The target is a CoA-binding domain-containing protein from Tremellales, or possibly one domain of it: MSITPAMKRFLGANKYIVIGSVLTDRSRWDNKVLRWYINHGLPVQPMKPGSNGGEAEDLPMLPNLNEDLSETSISIIINPVKGYPILEQLFKDKSRSPHGVWFQPGAGDSGEIKQFVKDNSLEDRIILGGPCILVSGESVLETLRT

The starting design is a 76-residue minibinder: MKSKRLEELIEYIAKNYPDFSFLKEFAKDFEYDDPDFNDFSMMLVMIFALLKSGSREDYKKAKSLAEELKRRFLGR

Modelled complex:
């Protein structure tokens, strides 16, 4: 079975954030992930680390990750070097930490991200190791709606 | 730094789908901090998913995506 409990948890959130390095270029795959949420009617906001504003797909960029994220799931499409400090920040305060995190293919491939997930027992909340929302996300949604 | 997971996926695809063996030419090209790393990774996983479907239509989509991958990343 290709659908995991972590995927089901992830897509049960109230809102979503897509963290990407570009987000504004429709040929780029972080934009394709952002549009996947929009096309499925899921509330989503783009976030580009280090950005002071702008928009992607007519949605304002989220300026930071300081809000309470406990009802939010986060798709991450940035390289593992930049993604690791974000992962640490997201789980610094457990009461405000994300409902789920989905590292898209490649984004979670580093040893330090894998070790962080293991050391903090986050396997039920963090998706690593190759699953892609563009491949599996529709099937997961179908499972939850029945 | 290079992804073992992507290298293993490329090797699997090349072994099981000979028309895609050219993907081995890219196995060592992408470091984690490469600006194209995530796009390459996602395109590769999509190609794999399409090939695993087993349908003729999805095979054609996989070939089309692989040609796009070649056009974007060949010789960079």
């Amino acid at each position: 079975m290709s659908i995991t409990p972590a995927m089901k948890r992830f897509l049960g959130a109230n809102k979503y954030i897509v963290i990407g390095s570009v987000l504004t270029d429709r040929s780029r795959w972080d934009n394709k992930v952002l549009r996947w949420y929009i096309n499925h009617g899921l509330p989503v906001q783009p976030m580009k680390p280090g950005s002071n504003g702008g928009e992607a797909e007519d949605l304002p960029m989220l300026p930071n990750l300081n809000e309470d994220l406990s009802e939010t799931s986060i798709s991450i499409i940035i390289n593992p070097v930049k993604g690791y400090p974000i992962l640490e920040q997201l789980f610094k305060d457990k009461s405000r930490s994300p409902h789920g995190v989905w590292f898209q293919p490649g984004a979670g491939d580093s040893g330090e991200i894998k070790q962080f997930v293991k050391d903090n027992s986050l396997e039920d909340r963090i998706i690593l190791g190759g699953p892609c929302i563009l491949v599996s996300g529709e099937s997961v949604l179908e499972t939850l709606r029945t | 730094m290079k992804s073992k997971r992507l290298e293993e996926l490329i090797e699997y695809i090349a072994k099981n789908y000979p028309d895609f063996s050219f993907l081995k030419e890219f196995a060592k090209d992408f470091e984690y901090d490469d600006p194209d790393f995530n796009d390459f990774s996602m395109m590769l996983v999509m190609i794999f998913a399409l090939l695993k479907s087993g349908s003729r239509e999805d095979y054609k989509k996989a070939k089309s995506l692989a040609e796009e991958l070649k056009r974007r990343f060949l010789g960079r």

The site has a largely nonpolar stretch, formed by the target's Trp29, Val33, Pro105, Leu134 and Val135, against which the binder lays its third helix. The beginning of that helix and the loop before it meet the target's Arg28 and its loop from Ile77 to Pro80, while the binder's N-terminal region reaches the target's Asp109. Every structure described here, and every conclusion about binding, is computed rather than measured.

The first mutant has histidine in place of the binder's Tyr32, a loop residue that lies against the target's Pro80, Asp109 and Ser110 and hydrogen-bonds to the Asp109 backbone. The binder bearing this edit is predicted to hold the target less well than the starting design. Histidine keeps the hydrogen bond but no longer packs against Asp109, so its smaller, more polar ring probably covers this surface less effectively.

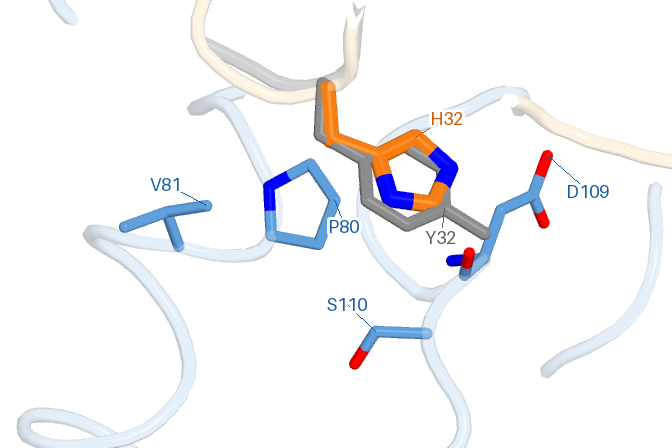
Histidine in place of Tyr32 near Pro80, Asp109 and Ser110, with the old side chain gray, the new one orange and target residues blue. In every panel, a dashed line is a polar contact in that particular model; some don't hold up in repeat predictions, and the text doesn't count them.

The next edit is glutamate in place of Asp39, in the third helix. The aspartate rests on the target's Arg28 and Trp29, forming a salt bridge with the former and a hydrogen bond to the backbone of the latter. Against the best design so far, the prediction is worse. The hydrogen bond survives, but Arg28 loses its salt bridges to both this position and the binder's Asp36. An extra methylene appears to misplace the charge.

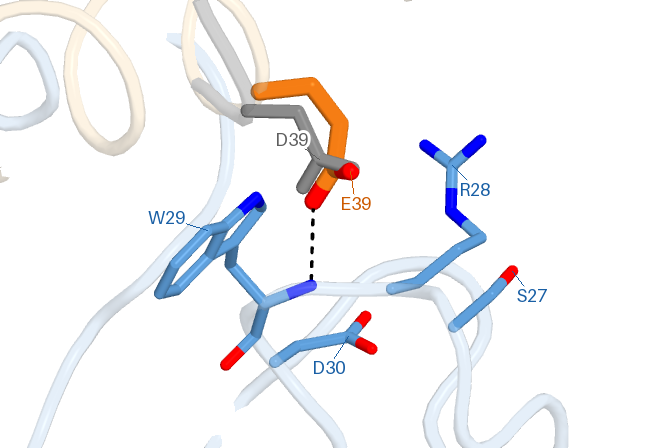
Glutamate in place of Asp39, beside the target's Arg28 and Trp29.

In the first helix, glutamate is tried in place of Arg5, which pairs with the target's Asp109 and touches Gly129 and Gly130. Where this edit is made, predicted affinity climbs, and the mutant becomes the best design so far. Glu5 forms a salt bridge with the target's Lys114, which may outweigh the cost of lying against the like-charged Asp109.

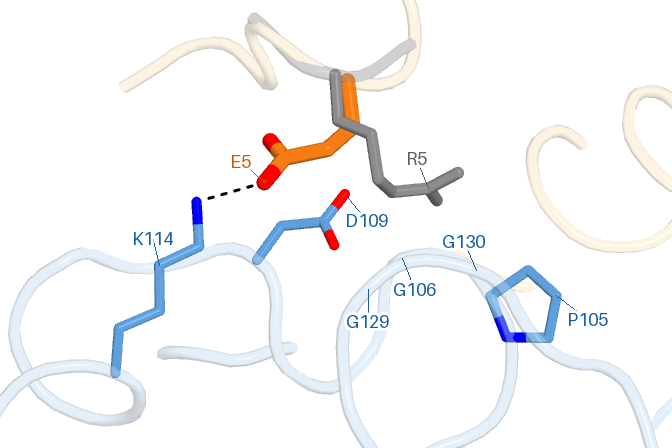
Glutamate in place of Arg5, with the target's Asp109, Lys114, Gly129 and Gly130.

Serine in place of Phe37 removes a ring that sits on the target's Pro80 and Gly106. Introduced into the best design so far, it produces a predicted loss in binding. The serine hydrogen-bonds to the target's Arg28 instead, and the binder's Tyr32 comes away from Asp109 and Ser110. The ring probably both buries surface and steadies the neighboring loop.

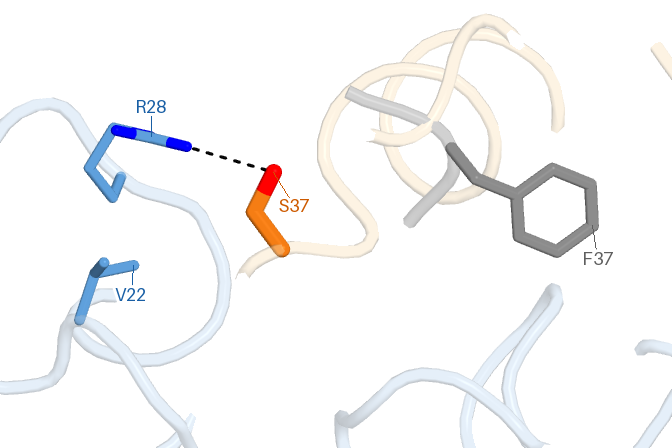
Serine in place of Phe37, with the old binder superposed on the new pose and the target's Val22 and Arg28 drawn.

Farther along the third helix, glutamine is put in place of Ala49, which touches the target's Val135. This mutant shows reduced binding in the prediction. Glutamine touches the same valine, so the contacts do not explain the difference.

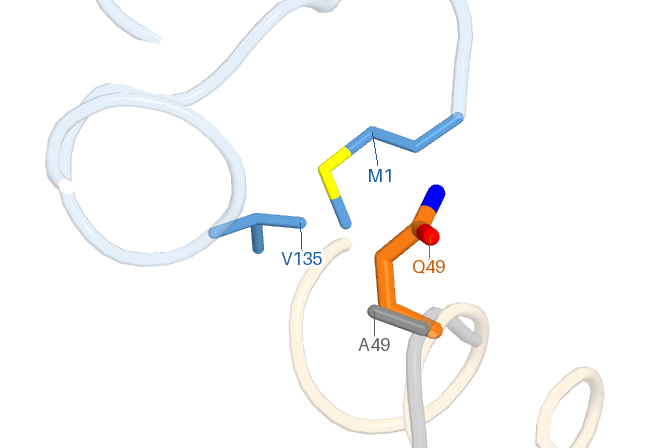
Glutamine in place of Ala49, near the target's Met1 and Val135.

Another mutant combines arginine in place of Glu5, the partner of the target's Lys114, with glutamate in place of Tyr32, which covers Pro80, Asp109 and Ser110. The binder bearing both is expected to bind more weakly than the best design so far. Arg5 turns to the target's Gly129, and Glu32 only grazes Asn79, Pro80 and Val81. Either the lost salt bridge or the lost packing could be responsible.

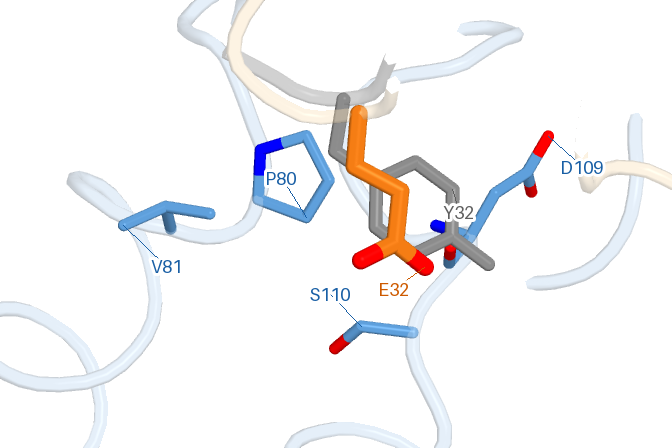
Glutamate in place of Tyr32, with the target's Pro80, Val81, Asp109 and Ser110.

Lysine in place of Phe37 is then paired with aspartate in place of Ala49, putting charges where the binder meets the target's Pro80 and Gly106 and, farther along, Val135. Compared with the best design so far, the prediction is far worse. Lys37 finds no stable partner, Asp49 lies against the valine, and the binder's Tyr32 lets go of Asp109. Both charges probably suit these nonpolar surfaces poorly, though their effects cannot be separated.

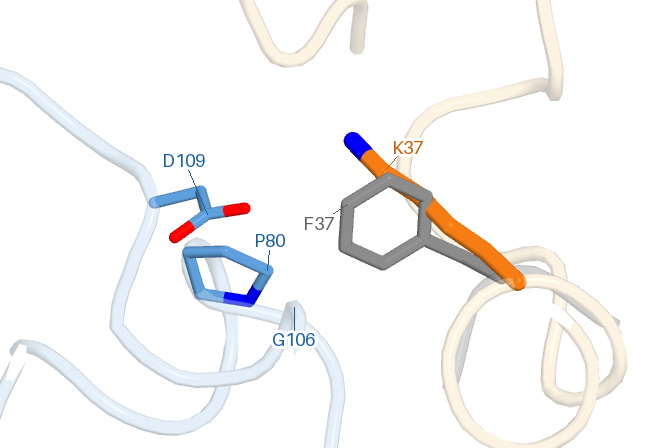
Lysine in place of Phe37, with the target's Pro80, Gly106 and Asp109.

In the fourth helix, lysine is tried in place of Arg72, whose positive charge lies close to that of the target's Arg28. With this edit, computed affinity is essentially preserved, and the arginine is kept. Lys72 merely brushes the target's Ser27, suggesting that the nearby like charge costs little.

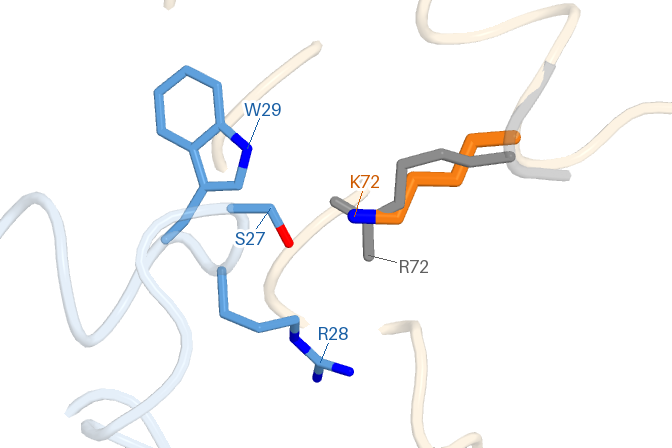
Lysine in place of Arg72, near the target's Ser27, Arg28 and Trp29.

Serine in place of Glu5 and glutamate in place of Tyr32 again alter the residues facing the target's Lys114 and its Pro80, Asp109 and Ser110. Together they produce a predicted loss in binding. Ser5 scarcely reaches Asp109, and Glu32 rests only on Val81. As with the earlier pair, a salt bridge and the tyrosine's packing disappear together, and either may matter.

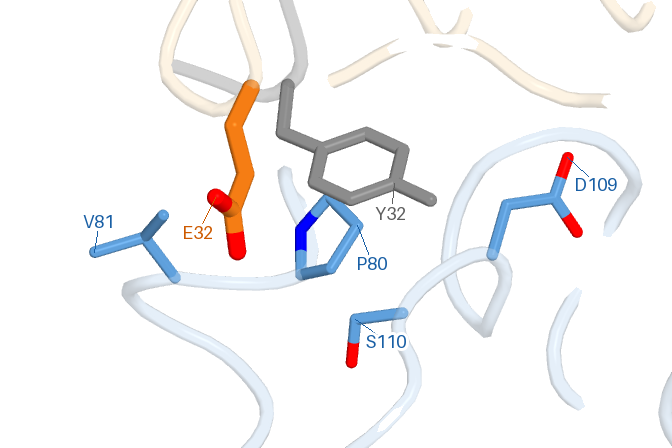
Glutamate in place of Tyr32, drawn with the target's Pro80, Val81, Asp109 and Ser110.

The following mutant has isoleucine in place of Tyr32 and valine in place of Asn38. The tyrosine spans the target's Pro80, Asp109 and Ser110, while the asparagine packs against Ile77 and Ile78 and hydrogen-bonds to the backbone of Ile78 and Asn79. This mutant shows improved predicted binding and becomes the best design so far. Ile32 covers the target's Pro80, Val81 and Ser110, and Val38 fits against Ile77, Ile78 and Ala107. The binder's Asp33 also gains contacts with Asn79 and Val81, and its Phe37 reaches Asp109. Nonpolar packing seems to more than repay the lost hydrogen bonds, although neither edit is tested alone.

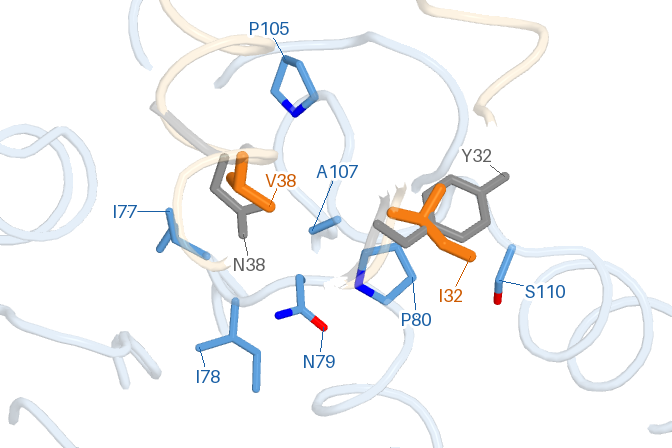
Isoleucine in place of Tyr32 and valine in place of Asn38, with the target's Ile77 to Pro80, Ala107 and Ser110.

Leucine in place of Ile10 alters a first-helix position that has no lasting contact with the target. The binder bearing it is predicted to bind about as well as the best design so far, and the edit is not carried forward. Leucine makes no steady contact either, as might be expected of a conservative exchange outside the interface.

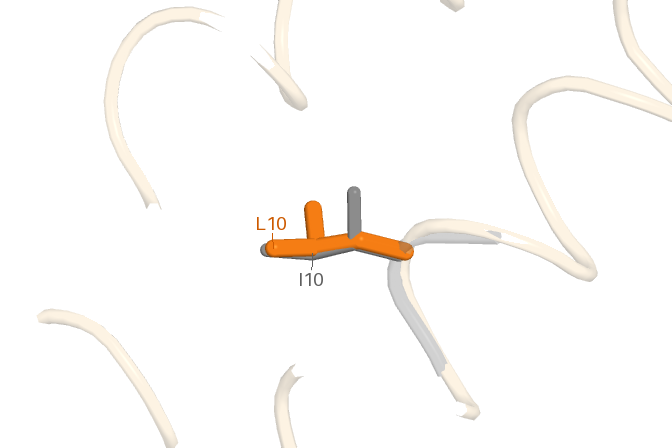
Leucine in place of Ile10, with no target residue near enough to draw.

Threonine in place of Met42 comes with valine in place of Leu65. Both original residues touch the target's Trp29, and the methionine also reaches Val33, Gln104, Pro105 and Leu134. Relative to the best design so far, the prediction is worse. Thr42 retains only Trp29, Val65 falls short of the target, and the binder's Met46 loses Leu134 and Val135. The shorter side chains probably leave the nonpolar center underfilled.

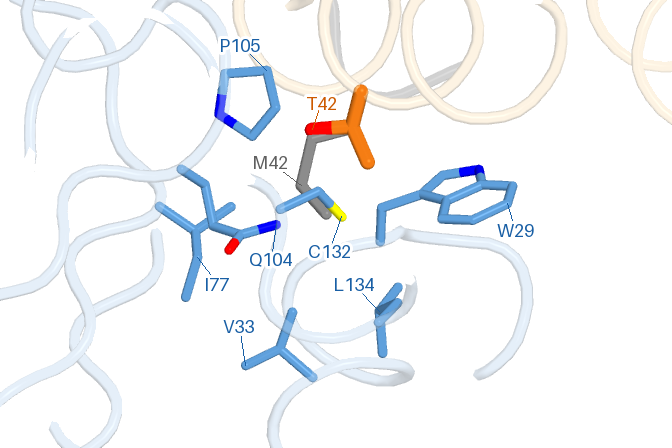
Threonine in place of Met42, among the target's Trp29, Val33, Gln104, Pro105 and Leu134.

Isoleucine in place of Glu5, which pairs with the target's Lys114, is combined with arginine in place of Ile32, which rests on Pro80, Val81 and Ser110. Where these edits are made, predicted affinity slips. Ile5 has no steady contact, and Arg32 gives up Val81 while gaining a hydrogen bond to the Asp109 backbone. That bond seemingly cannot offset the combined losses.

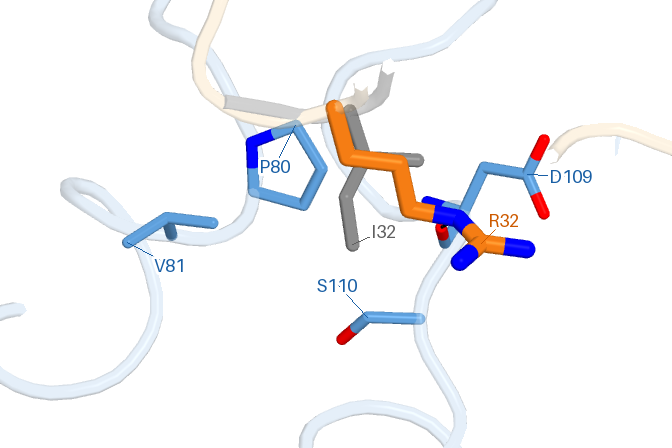
Arginine in place of Ile32, with the target's Pro80, Val81, Asp109 and Ser110.

Lysine in place of Ile32 and leucine in place of Ala49 change the residues lying on the target's Pro80, Val81 and Ser110 and on its Val135. Introduced into the best design so far, they produce a computed loss in binding. Lys32 forms a salt bridge with Asp109 but leaves Val81 and Ser110, while Leu49 finds no partner beyond Val135. Weaker packing at position 32 or extra bulk at 49 could account for the result.

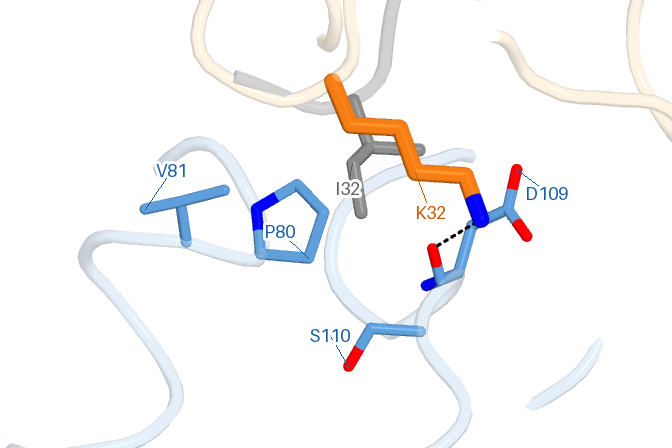
Lysine in place of Ile32, near the target's Pro80, Val81, Asp109 and Ser110.

Near the N-terminus, lysine is put in place of Ser3, which touches and hydrogen-bonds to the target's Asp109. This mutant shows greatly reduced predicted binding. Despite its complementary charge, lysine makes no stable contact, and the binder's Glu5 and Phe37 also stop packing against Asp109. The short hydroxyl side chain probably anchors this corner of the interface.

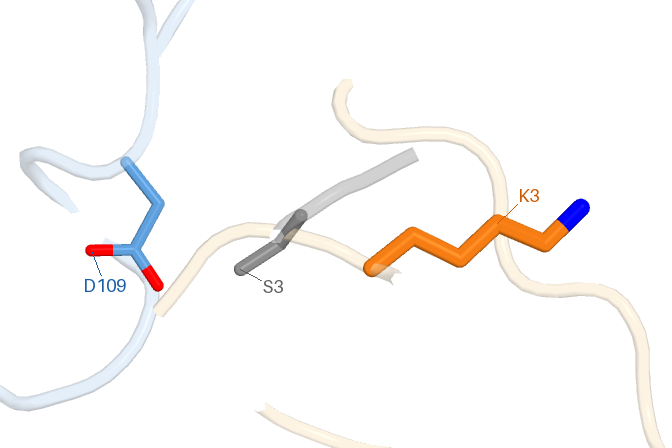
Lysine in place of Ser3, beside the target's Asp109.

Arginine in place of Glu5 reverses the charge that lies beside the target's Asp109 and pairs with Lys114, this time with Ile32 and Val38 present. The binder bearing it is predicted to hold the target about as well as the best design so far, so glutamate stays. Arg5 forms a salt bridge with Asp109 and touches Gly129. Either charge can find a partner here, and the earlier advantage of glutamate appears to depend on the surrounding residues.

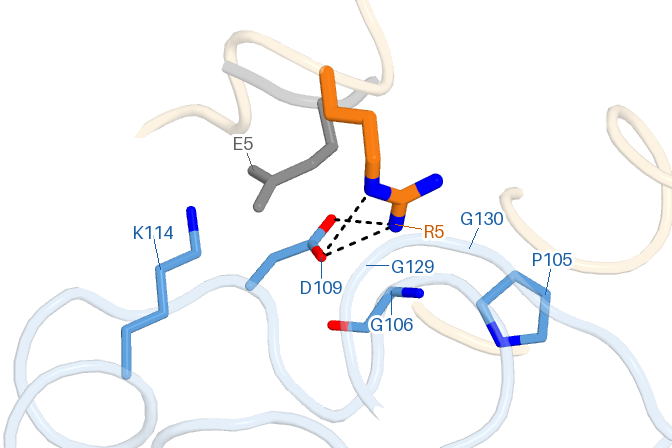
Arginine in place of Glu5, with the target's Asp109, Lys114, Gly129 and Gly130.

The best design overall carries glutamate in place of Arg5, isoleucine in place of Tyr32 and valine in place of Asn38. It is predicted to bind far better than the starting design, and its interface is modelled with confidence.

Its sequence is: MKSKELEELIEYIAKNYPDFSFLKEFAKDFEIDDPDFVDFSMMLVMIFALLKSGSREDYKKAKSLAEELKRRFLGR

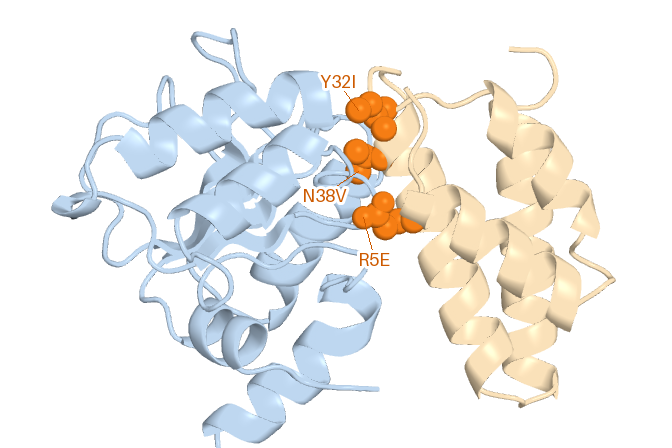
The final complex, with the target pale blue, the binder pale orange and the side chains that differ from the start as orange spheres.

For this target, the predictions favor a well-filled nonpolar center. The binder's Met42, Met43, Met46 and Leu65 gather around the target's Trp29, its Phe37 covers Pro80 and Gly106, and a small alanine at position 49 suffices against Val135. Branched nonpolar residues at 32 and 38, taken together, suit the target's surface from Ile77 to Val81. The favored polar contacts are short and closely placed, with Ser3 on the target's Asp109 and Asp39, alongside Asp36, on its Arg28. Position 5 accepts either glutamate or arginine in the final setting, and conservative exchanges at 10 and 72 matter little. The predictions argue against lengthening Ser3 or Asp39, making position 37 polar and enlarging Ala49. Less certainly, because those edits come in pairs, they also disfavor shortening Met42 and Leu65 or placing a charge at position 32, even one that forms a salt bridge.